Fitting a nanobody to a charged helical surface of YDL144C

A surface that mixes charged side chains with exposed backbone and small nonpolar patches poses a chemical problem: a binder must cover the greasy parts while replacing the hydrogen bonds that polar groups lose when water leaves. The uncharacterized Saccharomyces cerevisiae protein YDL144C presents such a site, built from helices and loops and rich in glutamate.

Target sequence: MSRILVIGAGGVGVITALSLWLKKESDVSLVVRSDYDRVLKHGYTIESCDYGRLEGWRPHHIYSSVEDAASAADNQGYNYIVVTTKNIIDGPVNSRVSNIIRPVLEKNKELHGPQLTTHILLVQNGIDIEKEIWAEFPREQYRYTVLSGIQLIGSTKIGSGHISQVGQDHLSCGAFDPQDAAAIQAANDFVRMYSNEGQNFVEFDPRVRYSRWKKLLYNAAINTSTALVGLDVPRCLEFGVNKKSTEIEVFHPAMREIIAIAASEGIIIEEEFITMFTEITRKKVFKPSMCVDCEKGQLMELEVILGNPIRIAKRNGVATPTLSILYNLLVLVQAKLKERKGLLKFDEKTATLVDE

Starting nanobody: EVQLVESGGGLVKPGGSLRLSCAASGFTFSDYAAAWFRQAPGKEREFVSAISSGGRTVYADSVKGRFTISRDNAKNSLYLQMNSLRAEDTAVYYCAAKTPKTYKWGQWDYWGQGTLVTVSS

Here is the predicted structure of the unmutated complex.
Amino acid sequence: MSRILVIGAGGVGVITALSLWLKKESDVSLVVRSDYDRVLKHGYTIESCDYGRLEGWRPHHIYSSVEDAASAADNQGYNYIVVTTKNIIDGPVNSRVSNIIRPVLEKNKELHGPQLTTHILLVQNGIDIEKEIWAEFPREQYRYTVLSGIQLIGSTKIGSGHISQVGQDHLSCGAFDPQDAAAIQAANDFVRMYSNEGQNFVEFDPRVRYSRWKKLLYNAAINTSTALVGLDVPRCLEFGVNKKSTEIEVFHPAMREIIAIAASEGIIIEEEFITMFTEITRKKVFKPSMCVDCEKGQLMELEVILGNPIRIAKRNGVATPTLSILYNLLVLVQAKLKERKGLLKFDEKTATLVDE
Amino acid sequence: EVQLVESGGGLVKPGGSLRLSCAASGFTFSDYAAAWFRQAPGKEREFVSAISSGGRTVYADSVKGRFTISRDNAKNSLYLQMNSLRAEDTAVYYCAAKTPKTYKWGQWDYWGQGTLVTVSS
């Protein structure tokens, strides 16, 4: 029976833990930070289009921090670490994925040495998100694989201990290194442990990099634009000049730039996806996740969605005029959010930054 | 032994045309994505165009409408037809190939040695 630690108890993380728990093939632990006391006493209320209504639900174990999960007296080592947190690489150092997972990797190594391979599943947006893991955890010192989870789900925490899932759970899981047999096996095993007999849609992804670059068309063009202006997708499209300028002058050019960047990395994405992603939410009055994060005063996944592809573009000589404007304006929005959170300070007497 | 060998470079007048070829050997070229890059003197390497194993194409904005990438899998060859050439197209042109099956940190698996294209009056 696999021991699984899910890190992040937002809408995605809780539904991930629930799906694994329902399958009854895993020992499921969840890190629940701000809601820990409420969930300990009362459990979750979950309203799920896939799994129905649950009251008072808990996974097998809950912890208030990753450190507590790692130091638990009955911890026998986790086979999987599933990371569902936002990846804010320009945020506080403690919010970096490598720092978040380090206590578990160190404990697994202490308990088992080379006997346990830890499978790190990144269920986060963006590209090049795996590079930090390989850089921070040398393979001669740590036994692990890195897996990709691309999850398309409409799941939201609507109150303390209360989860609403209105969009069906679609998960694609694969190995970042397609030549790593252990990673491939672990991804296939996770697909099996996550699948709930047609209640969700789960598949093995043999082309993780293609899939992440493809999803980036939507994230880099639409998530970013909606976050910048604070509008849902239908409003962005209808408010454009002649009801066309947003898609013609913003969305499509941004998506074409992503396609060129991906191609410069050897990943060919079909241009038909520009139309597909433009249309998929045209009639759905909702705000993409980056827009929602910004409105909640939370930091955005700016670097993994825009910063990383622009850095690749610079290395490969790909022009990104649309992406660069979006990125530089969102850098200012991110700085505003950091200032409001006390993570950045501006000295008005000198007109200069104090922190950094 | 794997090789990519470019040919067809040379001197051409502005507005002229030139066709580059890249001969692949030592691997199953038909399974690979392929691309052209260029590097002008004193500048960074620049993406020009790519083609999937199935023949789908992508172009850098600076060459779109003027350049055409193609492949002949039976001949293990990659081509770049360059029309309406301009002075800024002067560069060493490199072909590259990448299998979709190998993870390498954004790297192309194989590179040619390059062929010089000079666009000058």

Nothing here is measured in a laboratory; every structure and every effect is a computed prediction. Residues are numbered sequentially along each chain, not by an antibody scheme.

At the start, the nanobody's framework residue Phe47 rests against target Ala263, Ser264 and Val318. Its second binding loop, CDR2, covers target Ile268, while the third, CDR3, brings Tyr103 and Trp105 to target Trp134. This design is the current lead as the steps begin.

1. The combined Asp31Ser, Ser53Glu and Trp108Tyr change is predicted to be neutral for binding. Binder positions 31 and 53 have no stable target contact before or after. Binder Trp108 hydrogen-bonds to the backbone of target Ser264, whereas tyrosine bonds to the backbone of Ala263 and Gly266 and gives up contact with Glu265. One aromatic hydrogen-bond donor seems able to replace another here. The edits are not kept.

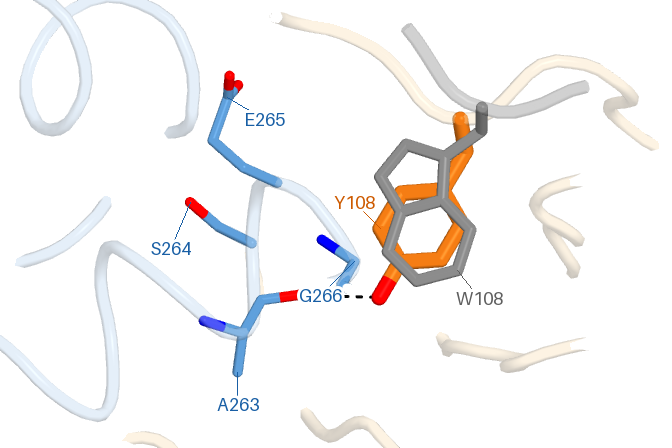
Trp108Tyr beside target Ala263, Ser264, Glu265 and Gly266, with the old side chain gray, the new one orange and target residues blue. Here and below, any dashes link polar atoms that lie close in one sampled model; a bond that most other predictions lack is treated as absent in the text.

2. The modelled interaction between the target and the Lys104Arg variant suffers. This CDR3 lysine has no consistent partner, and arginine only grazes target Arg209. Among other shifts, binder Arg56 loses its salt bridge to target Glu270, and binder Thr102 leaves target Gln179. These indirect losses may matter more than the new side chain's own contact. Lys104 stays.

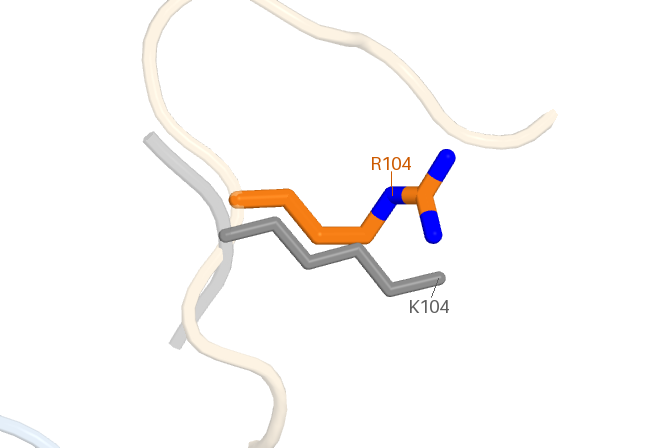
Lys104Arg, with no target residue near enough to draw.

3. The Ser52Thr variant is predicted to engage the target far less strongly than the current lead does. Ser52, in CDR2, sits against target Ile268. Threonine's extra methyl group might crowd that spot, but the variant cannot be placed reliably on the target, so there are no new contacts to support the idea. Serine remains.

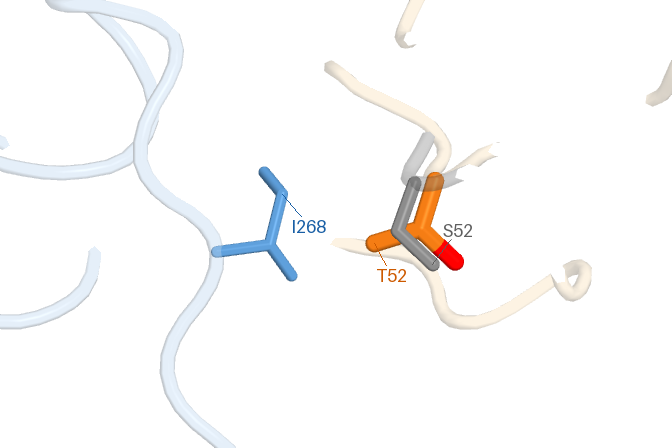
Ser52Thr with target Ile268.

4. The binder is changed by Gly106His, and the computed result is enhanced binding. This CDR3 glycine merely brushes target Glu265. Histidine hydrogen-bonds to target Asp128 and Glu265 and lies against Glu265, Ile312 and Arg315. Its compact polar ring probably fills unused space while giving the acidic groups a partner. This variant becomes the current lead.

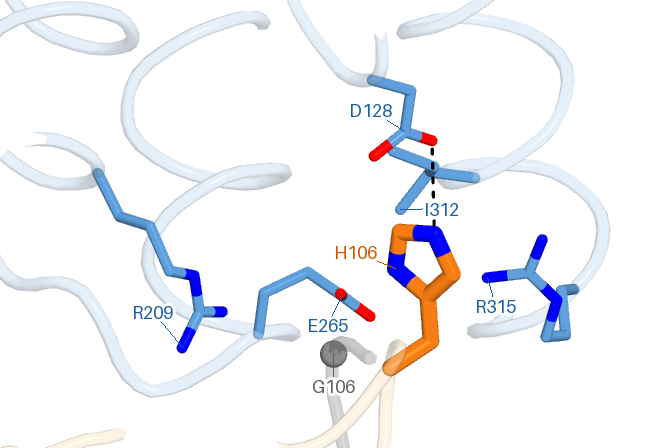
Gly106His among target Asp128, Arg209, Glu265, Ile312 and Arg315.

5. For His106Tyr, the predicted call is far worse. Tyrosine keeps the hydrogen bond to target Asp128 and reaches Lys131, but drops the bond to Glu265. Binder Phe47 also loses a backbone hydrogen bond to target Gly317, and binder Arg56 its salt bridge to target Glu270. In this sequence background, the larger ring may shift how the nanobody sits. The lead keeps histidine.

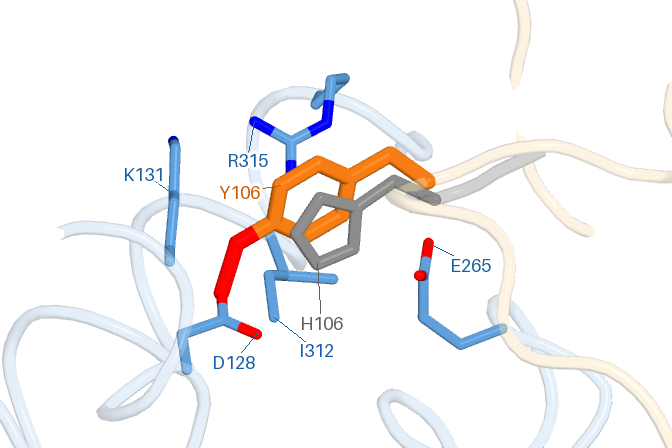
His106Tyr with target Asp128, Lys131, Glu265, Ile312 and Arg315.

6. As far as predicted binding goes, Lys98Arg with Trp105Tyr is detrimental. At CDR3 position 98, either residue bonds to the backbone of target Glu265 and holds a positive charge near target Arg209. Binder Tyr105 adds hydrogen bonds to target Glu130 and Trp134 but lacks tryptophan's contact with Asp128. The contacts do not readily explain the decline, and neither edit can be blamed alone. The lead is unchanged.

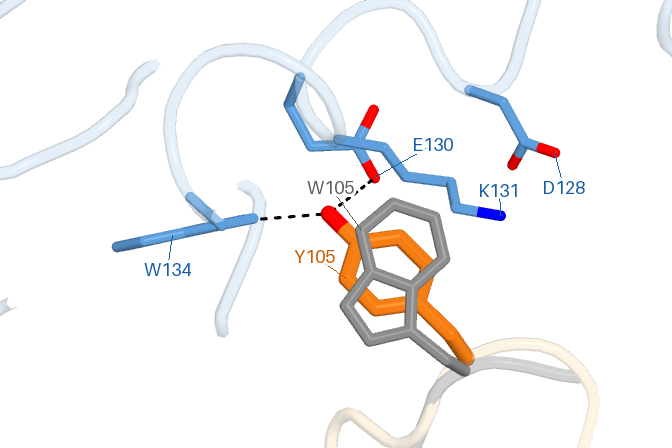
Trp105Tyr beside target Asp128, Glu130, Lys131 and Trp134.

7. The Thr99Asn change is neutral for modelled binding. Neither side chain at this CDR3 position makes lasting contact with the target, which may be why the exchange matters little. A few contacts elsewhere come and go, and the lead stays as it is.

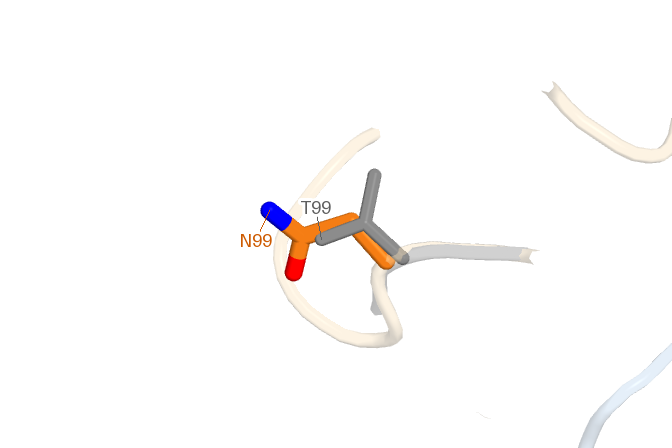
Thr99Asn, with no target residue within drawing range.

8. The predicted interaction between the target and the variant carrying Ala33Val, Thr99Asn and His106Tyr benefits slightly. In CDR1, Ala33 hardly reaches target Gly266, while valine settles against both Gly266 and Ile268. Binder Asn99 has no steady partner. Binder Tyr106 hydrogen-bonds to target Asp128 and Lys131 and, through its backbone, to Glu265. Since Thr99Asn alone is neutral and His106Tyr alone is far worse, valine's added nonpolar contact is a plausible contributor, though it is not tested separately. All three edits enter the current lead.

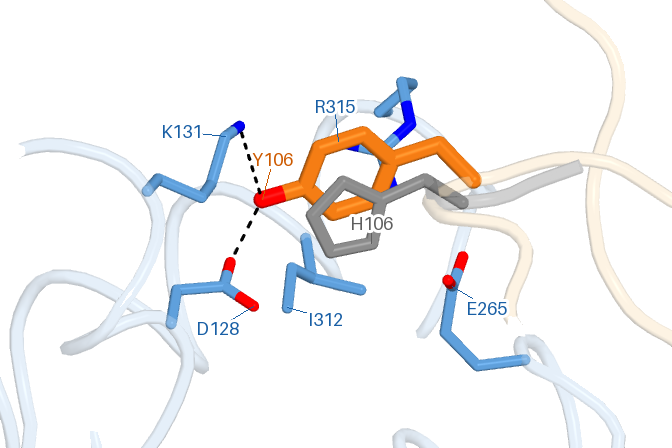
His106Tyr amid target Asp128, Lys131, Glu265, Ile312 and Arg315.

9. The Tyr103Ile and Trp105Gln variant is expected to engage the target about as strongly as the current lead does. Isoleucine loses tyrosine's hydrogen bond to target Glu130 but still covers Trp134, Phe176, Asp177, Pro178 and Arg209. Glutamine gives up tryptophan's contacts with target Glu130, Lys131 and Trp134. Retained nonpolar coverage, and a salt bridge gained between binder Lys64 and target Glu271, may cushion those losses. Neither edit is adopted.

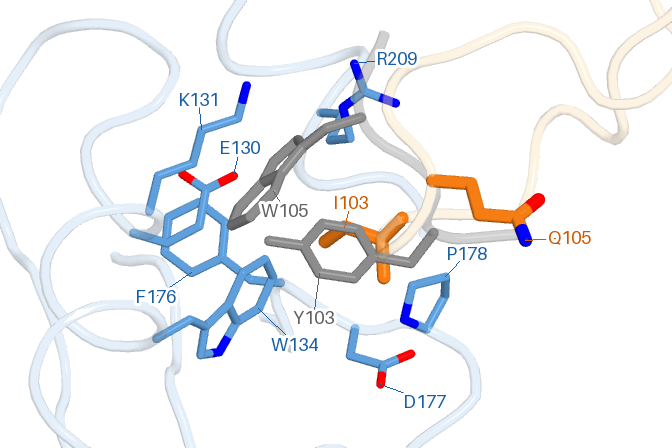
Tyr103Ile and Trp105Gln with target Glu130, Lys131, Trp134, Phe176, Asp177, Pro178 and Arg209.

10. The binder is changed by Gly54Glu, Lys104Arg and Tyr106His, with no net effect on predicted binding. Position 54 in CDR2 finds no regular partner either way. Binder residue 104 bonds to target Arg209 through its backbone, which lysine and arginine can both do. Histidine at 106 lies less against target Lys131 than tyrosine does but adds a hydrogen bond to Arg315, possibly an even trade in this setting. The current lead stands.

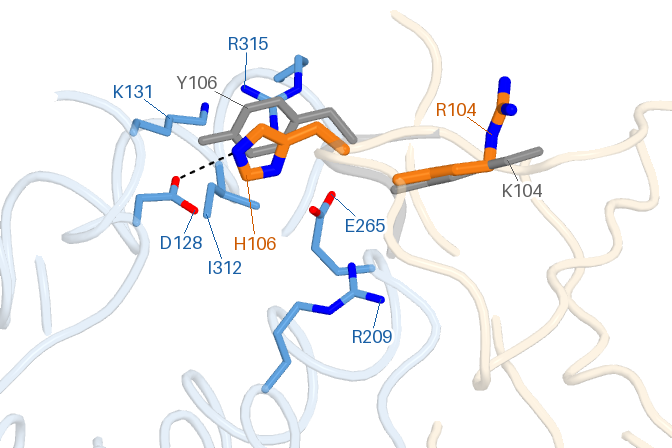
Tyr106His and Lys104Arg with target Asp128, Lys131, Arg209, Glu265, Ile312 and Arg315.

11. For Lys98Arg, Trp105Tyr and Tyr106His together, the computed call is slightly better. Binder Arg98 preserves lysine's bond to the backbone of target Glu265. Binder Tyr105 keeps tryptophan's contacts and adds hydrogen bonds to target Glu130 and Trp134, and binder Tyr103 now bonds to that tryptophan too. Binder His106 bonds to target Asp128, Glu265 and Arg315, releasing Lys131. This polar network may account for the small gain. Yet the first two edits are unfavorable in step 6, where only Val33 and Asn99 are missing, so their value appears to depend on the surrounding sequence. All three join the current lead.

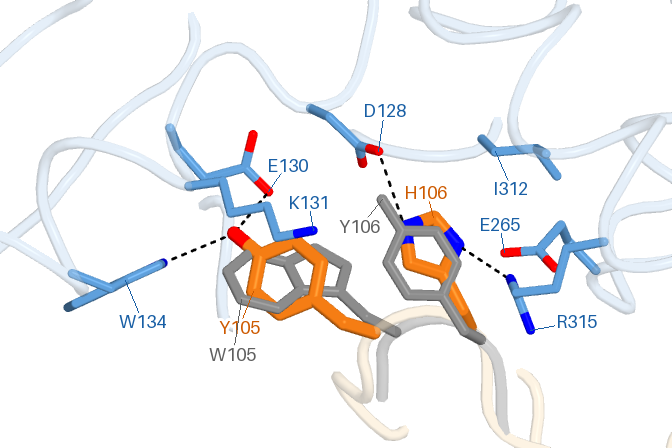
Tyr106His and Trp105Tyr with target Asp128, Glu130, Lys131, Trp134, Glu265, Ile312 and Arg315.

12. For modelled binding, the combination of Ala50Phe, Arg56Lys and Arg98Ser is highly detrimental. In CDR2, Ala50 only skims target Ala263 and Ile268, whereas phenylalanine presses on both and on Gly266. Binder Val33 and Val58 lose contact with target Ile268, suggesting that the ring displaces them. Binder Lys56 meets target Ile268 instead of Glu270 and lacks arginine's salt bridge to Glu272, while binder Ser98 loses the bond to the backbone of target Glu265. Any of these could contribute, and all three edits are discarded.

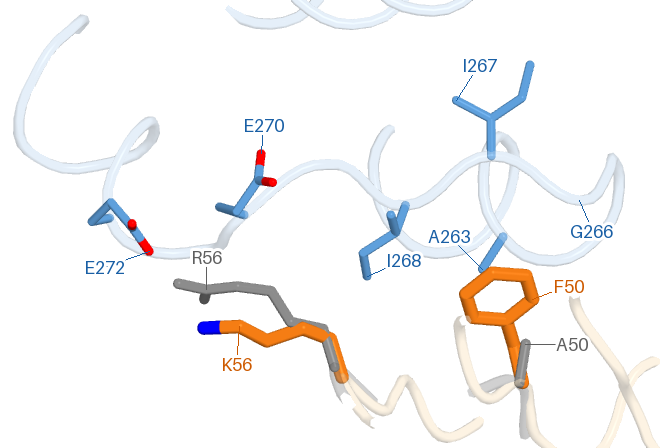
Ala50Phe and Arg56Lys near target Ala263, Gly266, Ile267, Ile268, Glu270 and Glu272.

13. The Ala60Val and Lys104Arg change is predicted to be neutral for binding. Framework position 60 has no persistent target contact with either side chain, and either basic residue at 104 only brushes target Arg209. Both seem peripheral in this design, although binder Phe37 loses contact with target Ser264. The edits are left out.

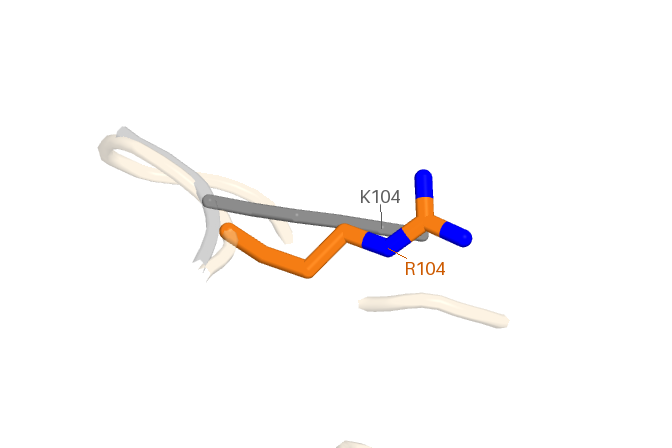
Lys104Arg, with no target residue close enough to show.

14. The computed interaction between the target and the Val58Met, Tyr103Lys and Trp108Leu variant suffers badly. In CDR2, methionine trades valine's contact with target Ile268 for Ala260. Binder Lys103 abandons the patch around target Trp134 and Phe176, making only a backbone hydrogen bond to Arg209. Binder Leu108 scarcely reaches target Ser264 and has no side-chain donor for its backbone. Removing two aromatic anchors at once is a likely cause, though the individual costs cannot be separated. The lead is retained.

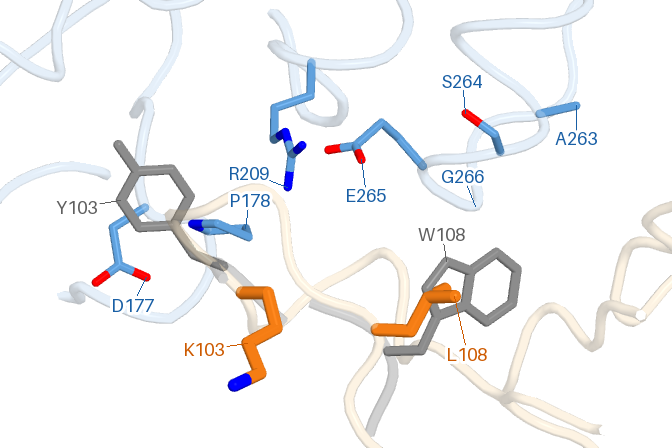
Tyr103Lys and Trp108Leu with target Asp177, Pro178, Arg209 and Ala263 through Gly266.

The best design overall comes from step 11. It differs from the start by Ala33Val, Lys98Arg, Thr99Asn, Trp105Tyr and Gly106His, and is predicted to bind far better, with a confidently modelled interface.

Final sequence: EVQLVESGGGLVKPGGSLRLSCAASGFTFSDYVAAWFRQAPGKEREFVSAISSGGRTVYADSVKGRFTISRDNAKNSLYLQMNSLRAEDTAVYYCAARNPKTYKYHQWDYWGQGTLVTVSS

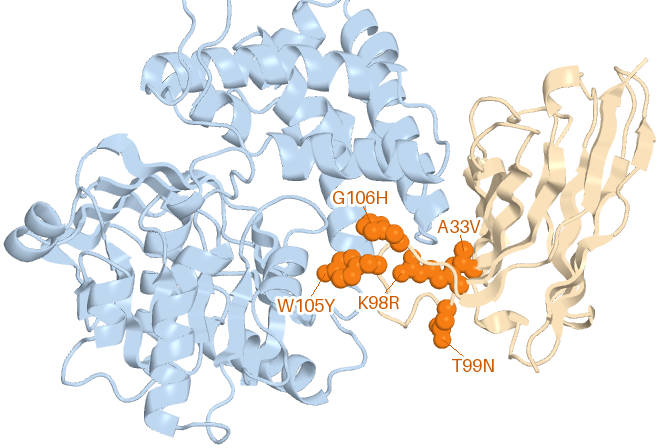
The whole final complex, with the target pale blue, the binder pale orange and side chains that differ from the start as orange spheres.

The predictions favor a binder that fills the space among target Asp128, Glu265, Ile312 and Arg315 with a hydrogen-bonding ring. Histidine at binder position 106 is the only gain traced to a single edit, while tyrosine there works only in some backgrounds. Binder position 103 appears to need nonpolar bulk against target Trp134 and Phe176, and position 108 an aromatic donor for the target backbone around Ser264. Position 105 is more tolerant, with tyrosine offering bonds to target Glu130 and Trp134.

Around target Ala263 and Ile268, the favored design uses modest side chains, binder Val33, Ala50, Ser52 and Val58, alongside framework Phe47. It also keeps binder Arg56 by the target's glutamates and a long basic residue at 98. The predictions argue against threonine at 52, and against combinations that crowd this patch while removing polar contacts or that strip the rings from both 103 and 108. Edits at binder positions 31, 53, 54, 60 and 104 show no predicted benefit.